Student: The target is a non-specific serine/threonine protein kinase from the barnacle Amphibalanus amphitrite, possibly just one domain of it.

Its sequence is: MAGLPDRLSAVPQKMLNVSATGATDPDQVLIDLQRELWSRGIVLKQKGYTLRGKVADPLGKAKMSFELEVCMIQSLNVVGIRRKRLEGDAWCYKRICEQVLRLAGQQTAV

The starting minibinder, 75 residues long, is: VSKVNFDGLSKKGRKLIKKFLKKVRKKLSKKDKKQLKKGLKSPKKAKYLASLLEEGYSDEDIVNGDAFVDLLPDQ

Co-folded model of the target and the binder:
């Protein structure tokens, strides 16, 4: 990838599409997200702290694309996951977000 | 405007929803527009949308986020 600045964003606590994890290490969260979604057949492309993925239907046709951003939640000093639907089916997007939130809920700050 | 159930909404809430719908009409897919229109016939979902707008959340964050699915009809 060309040398774009790779910044870890800091976000306020009350952003609509940001969920807190229990984790403090954003690099480990990036690894965990890619591993979990890869195990479900979803390959994420990473650029800094941003991950982009696509979901296809059984015919290989693009059904939905989405973005996850690993960030820090300012008031809580923990890692957060910002989620965004880029294109496609809203229900498919919700199912992916549920998987992401399940992973986030499993993480505990040490 | 005429398809949204405004029962139980404040004047401010109604105004915010009308403004929101005008803004997002160009941004939503045909399917998303149809589903949103259906969902907002529910007073509960219209109230939820009004609450998000009163909190100051942006159109983009609502449309491209998890909250959007909660505004669609229950499937």

What does the site look like?

Tutor: The target offers a loop with Leu16 and Asn17, a basic strand from Arg82 to Arg85, and Asp89 leading into a helix with Ala90, Trp91, Tyr93, Lys94 and Cys97. The binder meets these with helices 2, 4 and 5 and nearby loops. All the structures and outcomes we discuss are computed, not measured in experiments.

Student: What do the binder mutations I62L in helix 4 and A67V in helix 5 do?

Tutor: Predicted binding is improved. Ala67 has no stable contact, whereas Val67 rests against the target's Leu16; position 62 only grazes that leucine either way. Elsewhere, binder Asp61 gains a salt bridge to target Arg82, and helix 5 trades some contacts for others. Extra nonpolar cover for Leu16 plausibly helps, though this variant cannot separate the mutations. Both are carried forward.

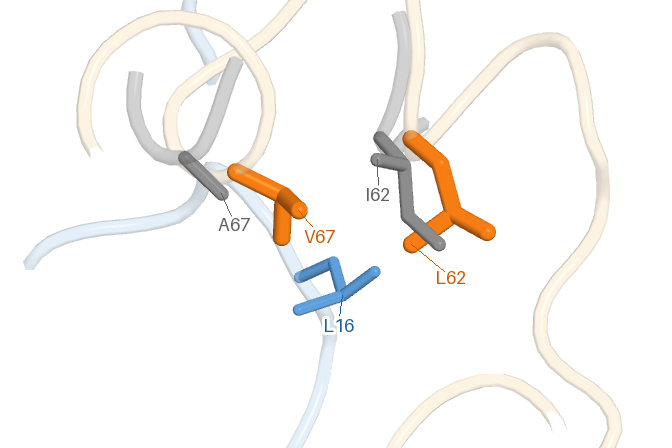
A67V and I62L near target Leu16, with old side chains in gray, new ones in orange and target residues in blue. Each close-up shows one of several predicted models, with close polar atoms joined by dashes; some don't hold up in repeat predictions, and the text doesn't count them.

Student: What about Y57Q in the loop before helix 4, with E60K and L62F in that helix?

Tutor: They are predicted to be very damaging, and the variant cannot be placed reliably on the target. In the best design so far, Tyr57 lies against target Leu16 and Glu60 pairs with target Lys84. Losing the ring and putting a positive charge beside a lysine could both hurt.

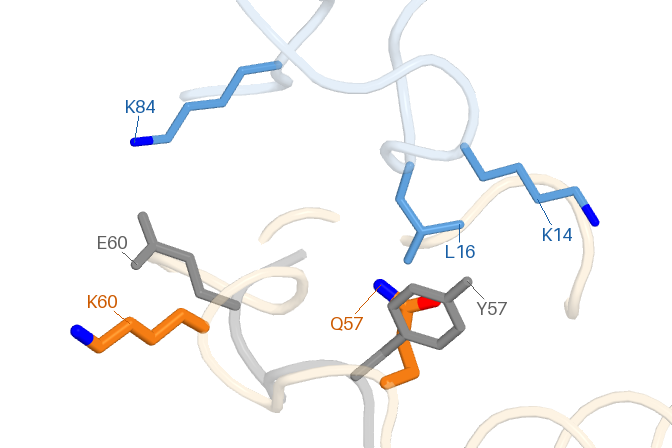
Y57Q and E60K, overlaid on the earlier design's pose, with target Lys14, Leu16 and Lys84.

Student: And Y57F and D61R, with P73A in the binder's tail?

Tutor: Predicted binding is greatly reduced, with no dependable bound structure. Asp61 normally makes a backbone hydrogen bond with target Asn17 and pairs with Arg82, which an arginine would probably repel. The lost Tyr57 hydroxyl may also matter, as may Pro73, which brushes target Trp91.

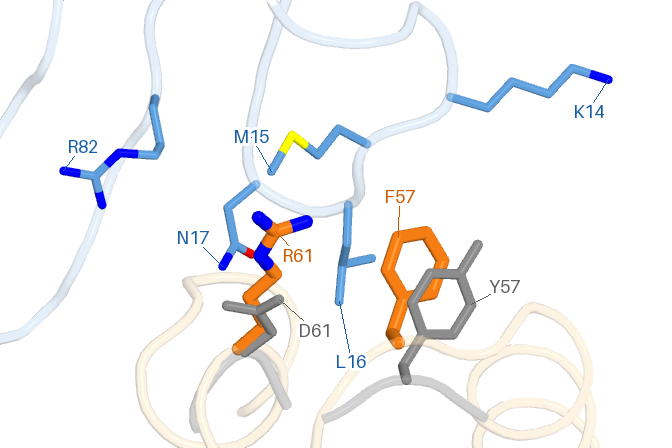
D61R and Y57F beside target Leu16, Asn17 and Arg82.

Student: How does a variant with D61Y, F68V and Q75V fare?

Tutor: It is predicted to be severely damaging, and its placement is uncertain. Tyrosine removes the charge facing target Arg82, while valine shrinks Phe68, a helix 5 residue lying against target Arg85 and Ala90. Either seems a likelier cause than replacing the terminal Gln75, which hardly reaches target Trp91.

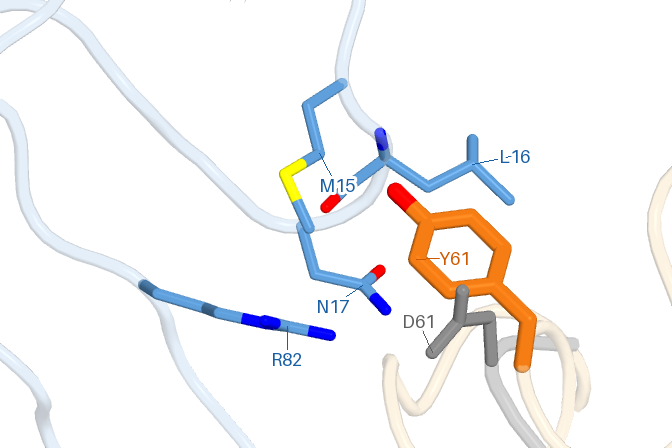
D61Y, superimposed on the earlier design's pose, with target Leu16, Asn17 and Arg82.

Student: What if K31Y in helix 2 is combined with F68M?

Tutor: Predicted binding is again sharply reduced, and no convincing complex emerges. Tyrosine cannot reproduce the salt bridge from Lys31 to target Asp89, and flexible methionine may be a poor substitute for the flat ring against target Arg85 and Ala90.

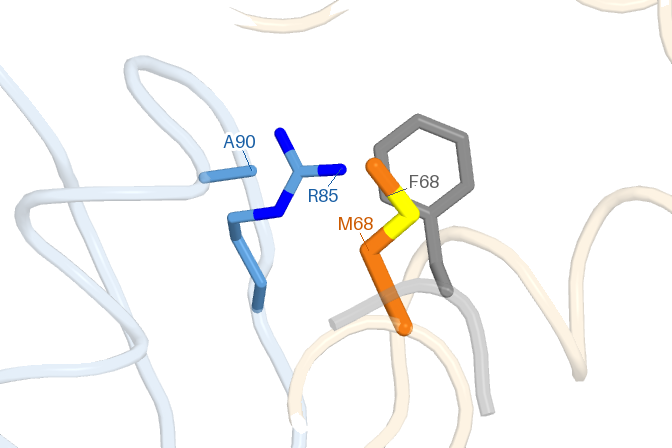
F68M with target Arg85 and Ala90.

Student: And K31L with D66N in helix 5?

Tutor: This pair is predicted to be highly damaging, leaving the binding mode unresolved. Asp66 has a backbone hydrogen bond with target Asn17 and a salt bridge with Arg83. Asparagine keeps its shape but not its charge, and leucine removes the charge facing target Asp89, so lost ion pairing is a reasonable explanation.

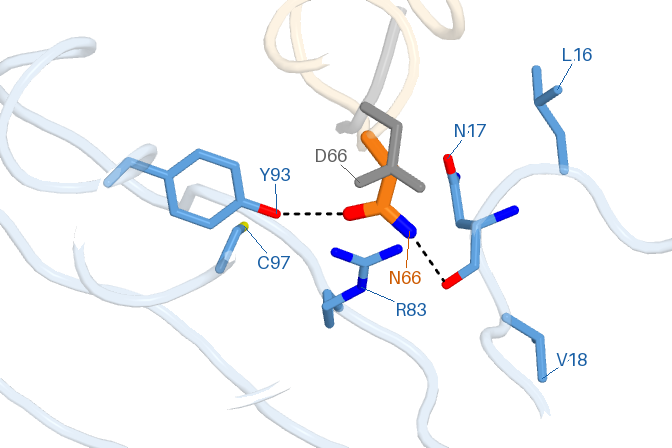
D66N among target Asn17, Arg83, Tyr93 and Cys97.

Student: What happens with Y57P and D61M?

Tutor: Predicted binding is much reduced. Both new residues lie against target Leu16, and Met61 keeps the backbone hydrogen bond with Asn17, but the salt bridge to Arg82 disappears. Added nonpolar contact apparently fails to make up for the lost charge, the lost aromatic ring or proline's constraint on the loop.

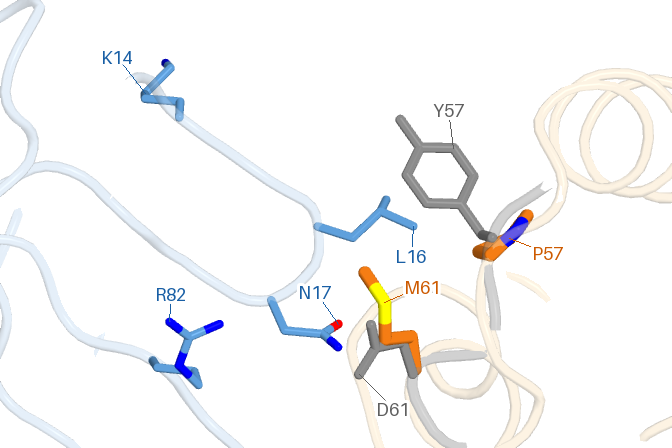
D61M and Y57P near target Leu16, Asn17 and Arg82.

Student: What about D32E in helix 2 together with V67A?

Tutor: The combination is predicted to be very damaging. Glu32 pairs with target Arg85 just as Asp32 does, but Ala67 gives up target Leu16, and binder Leu72 slips off target Ala90. This fits the idea that position 67 needs to reach Leu16, although the longer acid may carry its own cost.

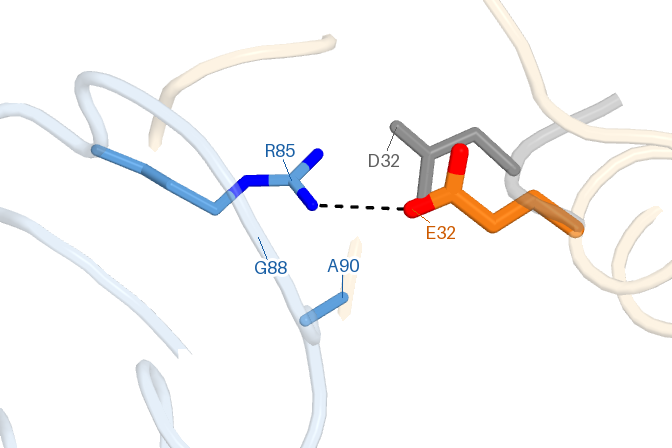
D32E with target Arg85, Gly88 and Ala90.

Student: And Q35D in helix 2 with V63I in helix 4?

Tutor: These are predicted to be advantageous. Gln35 only skims target Trp91, whereas Asp35 sits against it and forms a hydrogen bond, presumably accepting it from the indole NH. Ile63 makes a backbone hydrogen bond with target Arg85, which Val63 scarcely touches in the preceding design, and binder Pro73 settles onto Trp91. The credit cannot be divided, and both mutations join the best design so far.

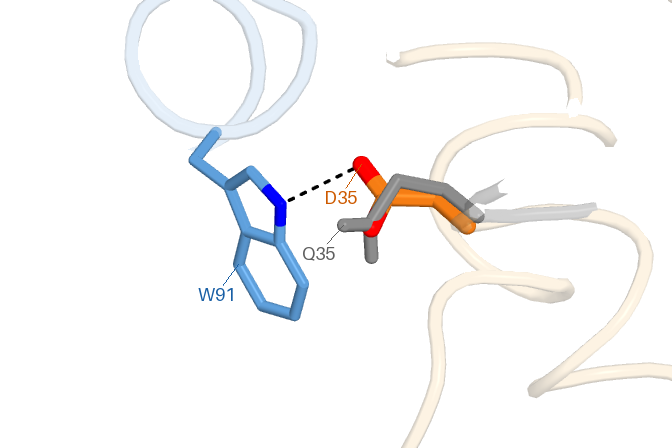
Q35D beside target Trp91.

Student: What do G13A in helix 1 and V67P and V69I in helix 5 do?

Tutor: Predicted binding is improved, and all three are kept. Ile69 retains valine's contacts with target Tyr93 and Lys94 and, being a carbon larger, also reaches Cys97. Pro67 still covers target Leu16, and binder Asn64 adds hydrogen bonding and packing with target Arg85. Proline may steady the beginning of its helix. Position 13 has no lasting target contact before or after, so any effect there is probably through the fold.

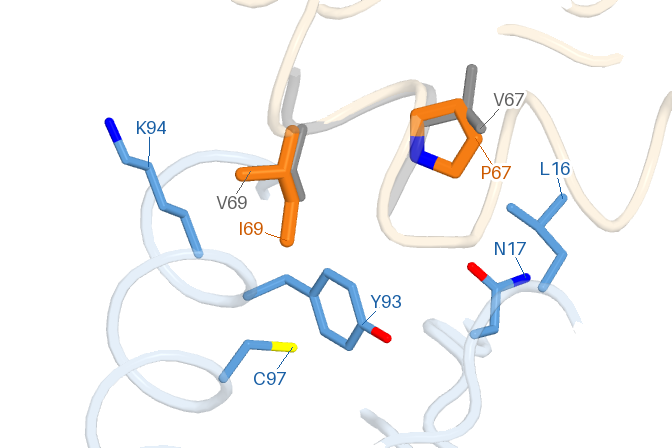
V69I and V67P with target Leu16, Tyr93, Lys94 and Cys97.

Student: How about P67K with L72A in the tail?

Tutor: They are predicted to be severely damaging, with no trustworthy bound arrangement. Pro67 covers target Leu16, and Leu72 covers target Ala90 and Trp91. A charged lysine and a short alanine probably serve those nonpolar patches poorly.

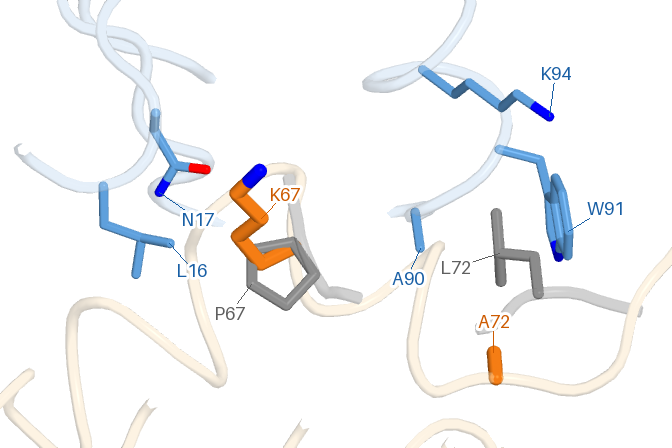
L72A and P67K near target Leu16, Ala90 and Trp91.

Student: Suppose L72A comes with N64Q in helix 4 instead?

Tutor: Predicted binding is greatly reduced here too. Gln64 keeps the backbone-to-backbone hydrogen bond with target Arg85 but loses asparagine's other contacts there, perhaps because it is too long. Ala72 no longer reaches target Ala90 or Trp91. The losses spread: binder Asp35 leaves Trp91, and Ile69 leaves target Cys97.

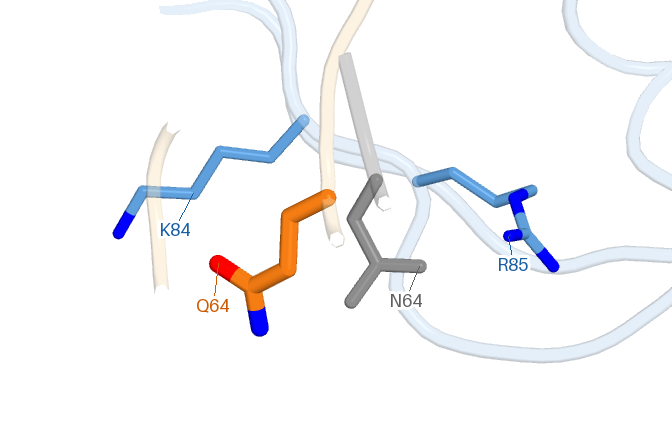
N64Q beside target Lys84 and Arg85.

Student: What about L72Q and Q75N?

Tutor: That variant is predicted to be strongly damaging. Gln72 merely brushes target Ala90 and Trp91, and Asn75 loses what was already a faint contact. Binder Asp35 again parts from Trp91, and Asn64 loses a hydrogen bond to target Arg85. Glutamine is about as large as leucine, which suggests that position 72 needs nonpolar character as well as size.

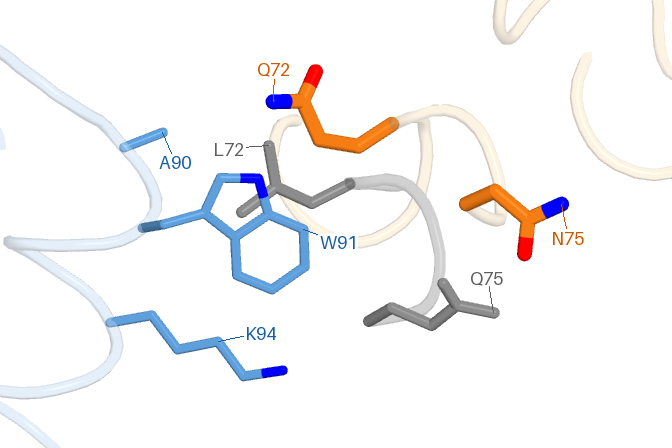
L72Q and Q75N with target Ala90, Trp91 and Lys94.

Student: And L62I with L72D?

Tutor: Predicted binding is drastically reduced, and the binder finds no reliable position. Leu62 makes only glancing contact with target Leu16, so suspicion falls more on Asp72. Burying a carboxylate where leucine meets target Ala90 and Trp91 would be costly.

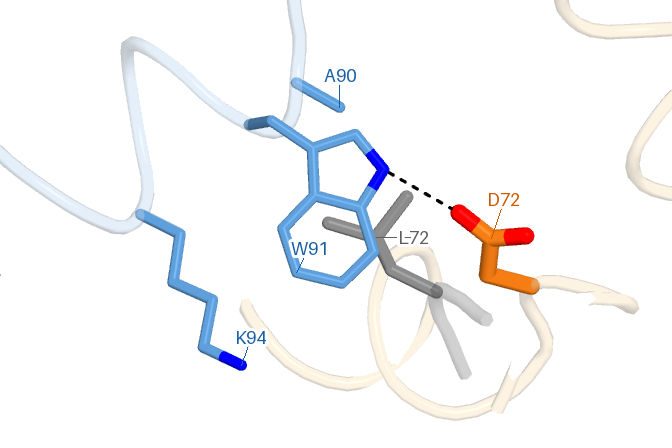
L72D near target Ala90, Trp91 and Lys94.

Student: What comes of Y57F, E60A and P67I?

Tutor: Together they are predicted to be very damaging. Phe57 and Ile67 both still lie against target Leu16, and Ala60 gives up only what is by now a marginal contact with target Lys84. Binder Asn64 does lose packing and a hydrogen bond with target Arg85, perhaps through a backbone shift, but the contacts at the mutated positions do not explain so large a drop.

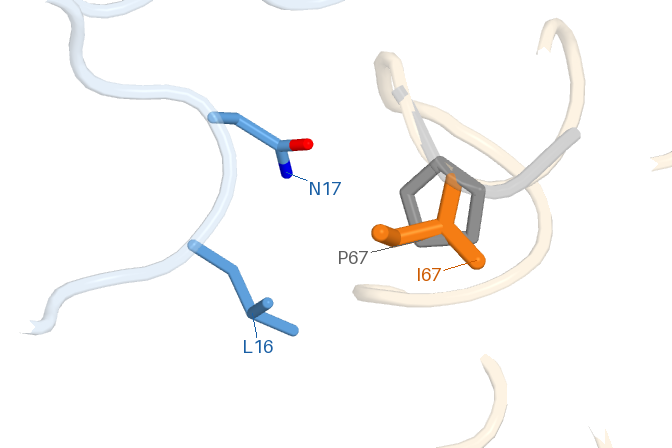
P67I beside target Leu16 and Asn17.

Student: How does the design respond to N64E, I69E and L72M?

Tutor: Its predicted binding is heavily reduced, with no credible complex to inspect. Glu69 puts a charge where isoleucine fits against target Tyr93, Lys94 and Cys97. Glu64 may not reproduce asparagine's fit to target Arg85 despite the complementary charge, and methionine reshapes the contact with Ala90 and Trp91. Any of these could contribute.

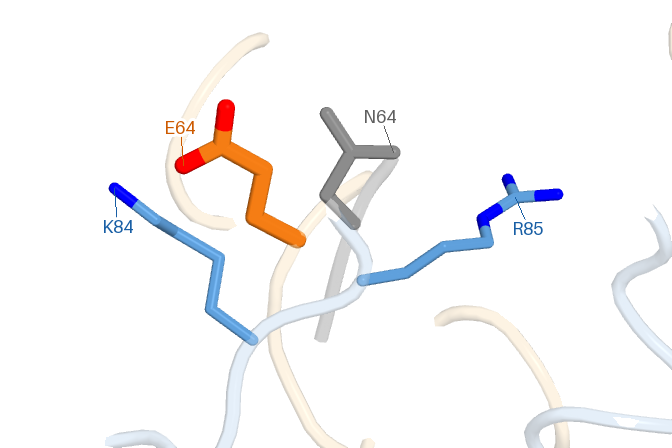
N64E, placed on the earlier design's pose, with target Lys84 and Arg85.

Student: What about D32E with L62I?

Tutor: These are predicted to be highly damaging, conservative as they are. Glu32 keeps the salt bridge to target Arg85, and Ile62 loses only a light touch on target Leu16. However, binder Lys31 loses its pairing with target Asp89, and Asn64 loses a hydrogen bond to Arg85. The longer acid may disturb this polar network, though it is never tested alone.

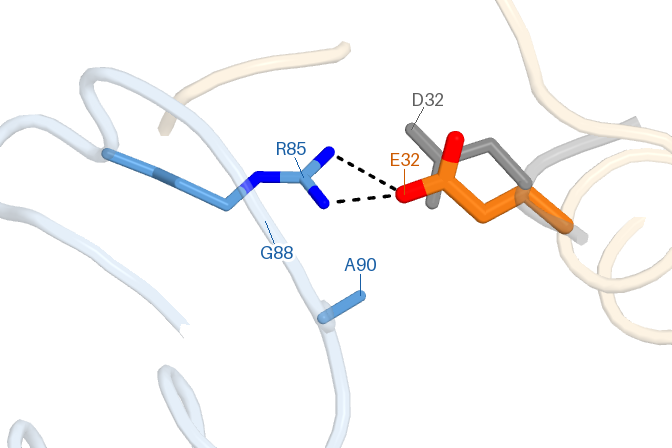
D32E near target Arg85, Gly88 and Ala90.

Student: And Y57W, D61A and L72I?

Tutor: Predicted binding is reduced by a wide margin. Trp57 reaches target Met15 as well as Leu16, and Ala61 keeps the backbone hydrogen bond with Asn17. But Ile72 holds only target Trp91, dropping Ala90, while binder Asp35 and Pro73 stop packing against Trp91 and Asn64 loses a hydrogen bond to target Arg85. Leucine's particular shape may matter here.

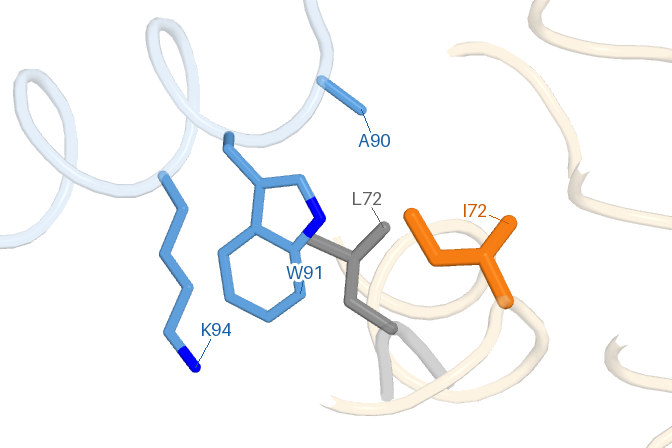
L72I with target Ala90, Trp91 and Lys94.

Student: What is the effect of P67A and I69V?

Tutor: They are predicted to be damaging, though less so than the other setbacks. Ala67 leaves target Leu16 and only grazes Asn17, while Val69 keeps target Tyr93 and Lys94 but falls short of Cys97. Binder Asn64 also loses a hydrogen bond to target Arg85. The smaller side chains seem to leave useful surface uncovered.

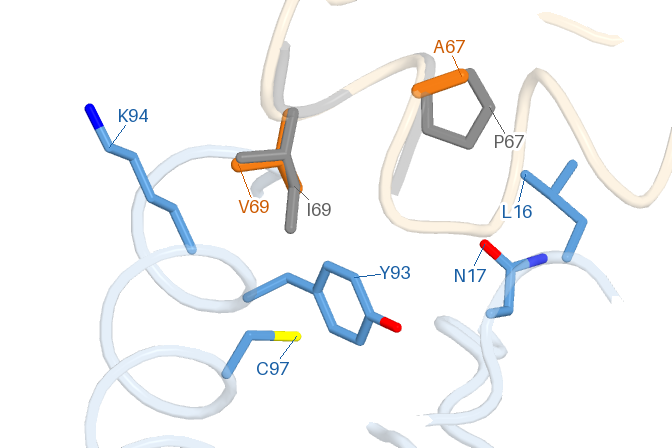
I69V and P67A among target Leu16, Asn17, Tyr93, Lys94 and Cys97.

Student: Which design is best overall?

Tutor: The one carrying G13A, Q35D, I62L, V63I, A67P and V69I relative to the start. Its predicted binding is greatly improved, and its interface is modelled with confidence.

Its sequence is: VSKVNFDGLSKKARKLIKKFLKKVRKKLSKKDKKDLKKGLKSPKKAKYLASLLEEGYSDEDLINGDPFIDLLPDQ

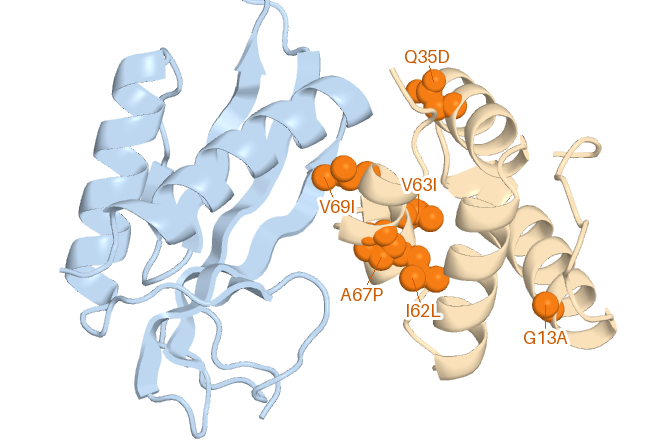
The whole final complex, with the target in pale blue, the binder in pale orange and side chains that differ from the start as orange spheres.

Student: So what does this target want from a binder?

Tutor: The predictions favor well-fitted nonpolar side chains: binder Tyr57 and Pro67 on target Leu16, Phe68 on Ala90, Ile69 against Tyr93, Lys94 and Cys97, and Leu72 across Ala90 and Trp91, with Pro73 also on that tryptophan.

Around these, they favor complementary polar groups. Binder Asp32 and Asp66 pair with target Arg85 and Arg83, binder Lys31 pairs with target Asp89, and binder Asp35 hydrogen-bonds to target Trp91. The short amide of binder Asn64 fits target Arg85, while backbone hydrogen bonds tie binder positions 63 and 64 to that arginine and positions 61 and 66 to Asn17.

Because the mutations come in groups, the lesson for any single position is an inference. With that caution, the predictions argue against removing or reversing the acids facing the basic strand, replacing Lys31 or Phe68, lengthening residues 32 or 64, putting smaller or charged side chains at 67 or 69, and exchanging Leu72 even for a close relative.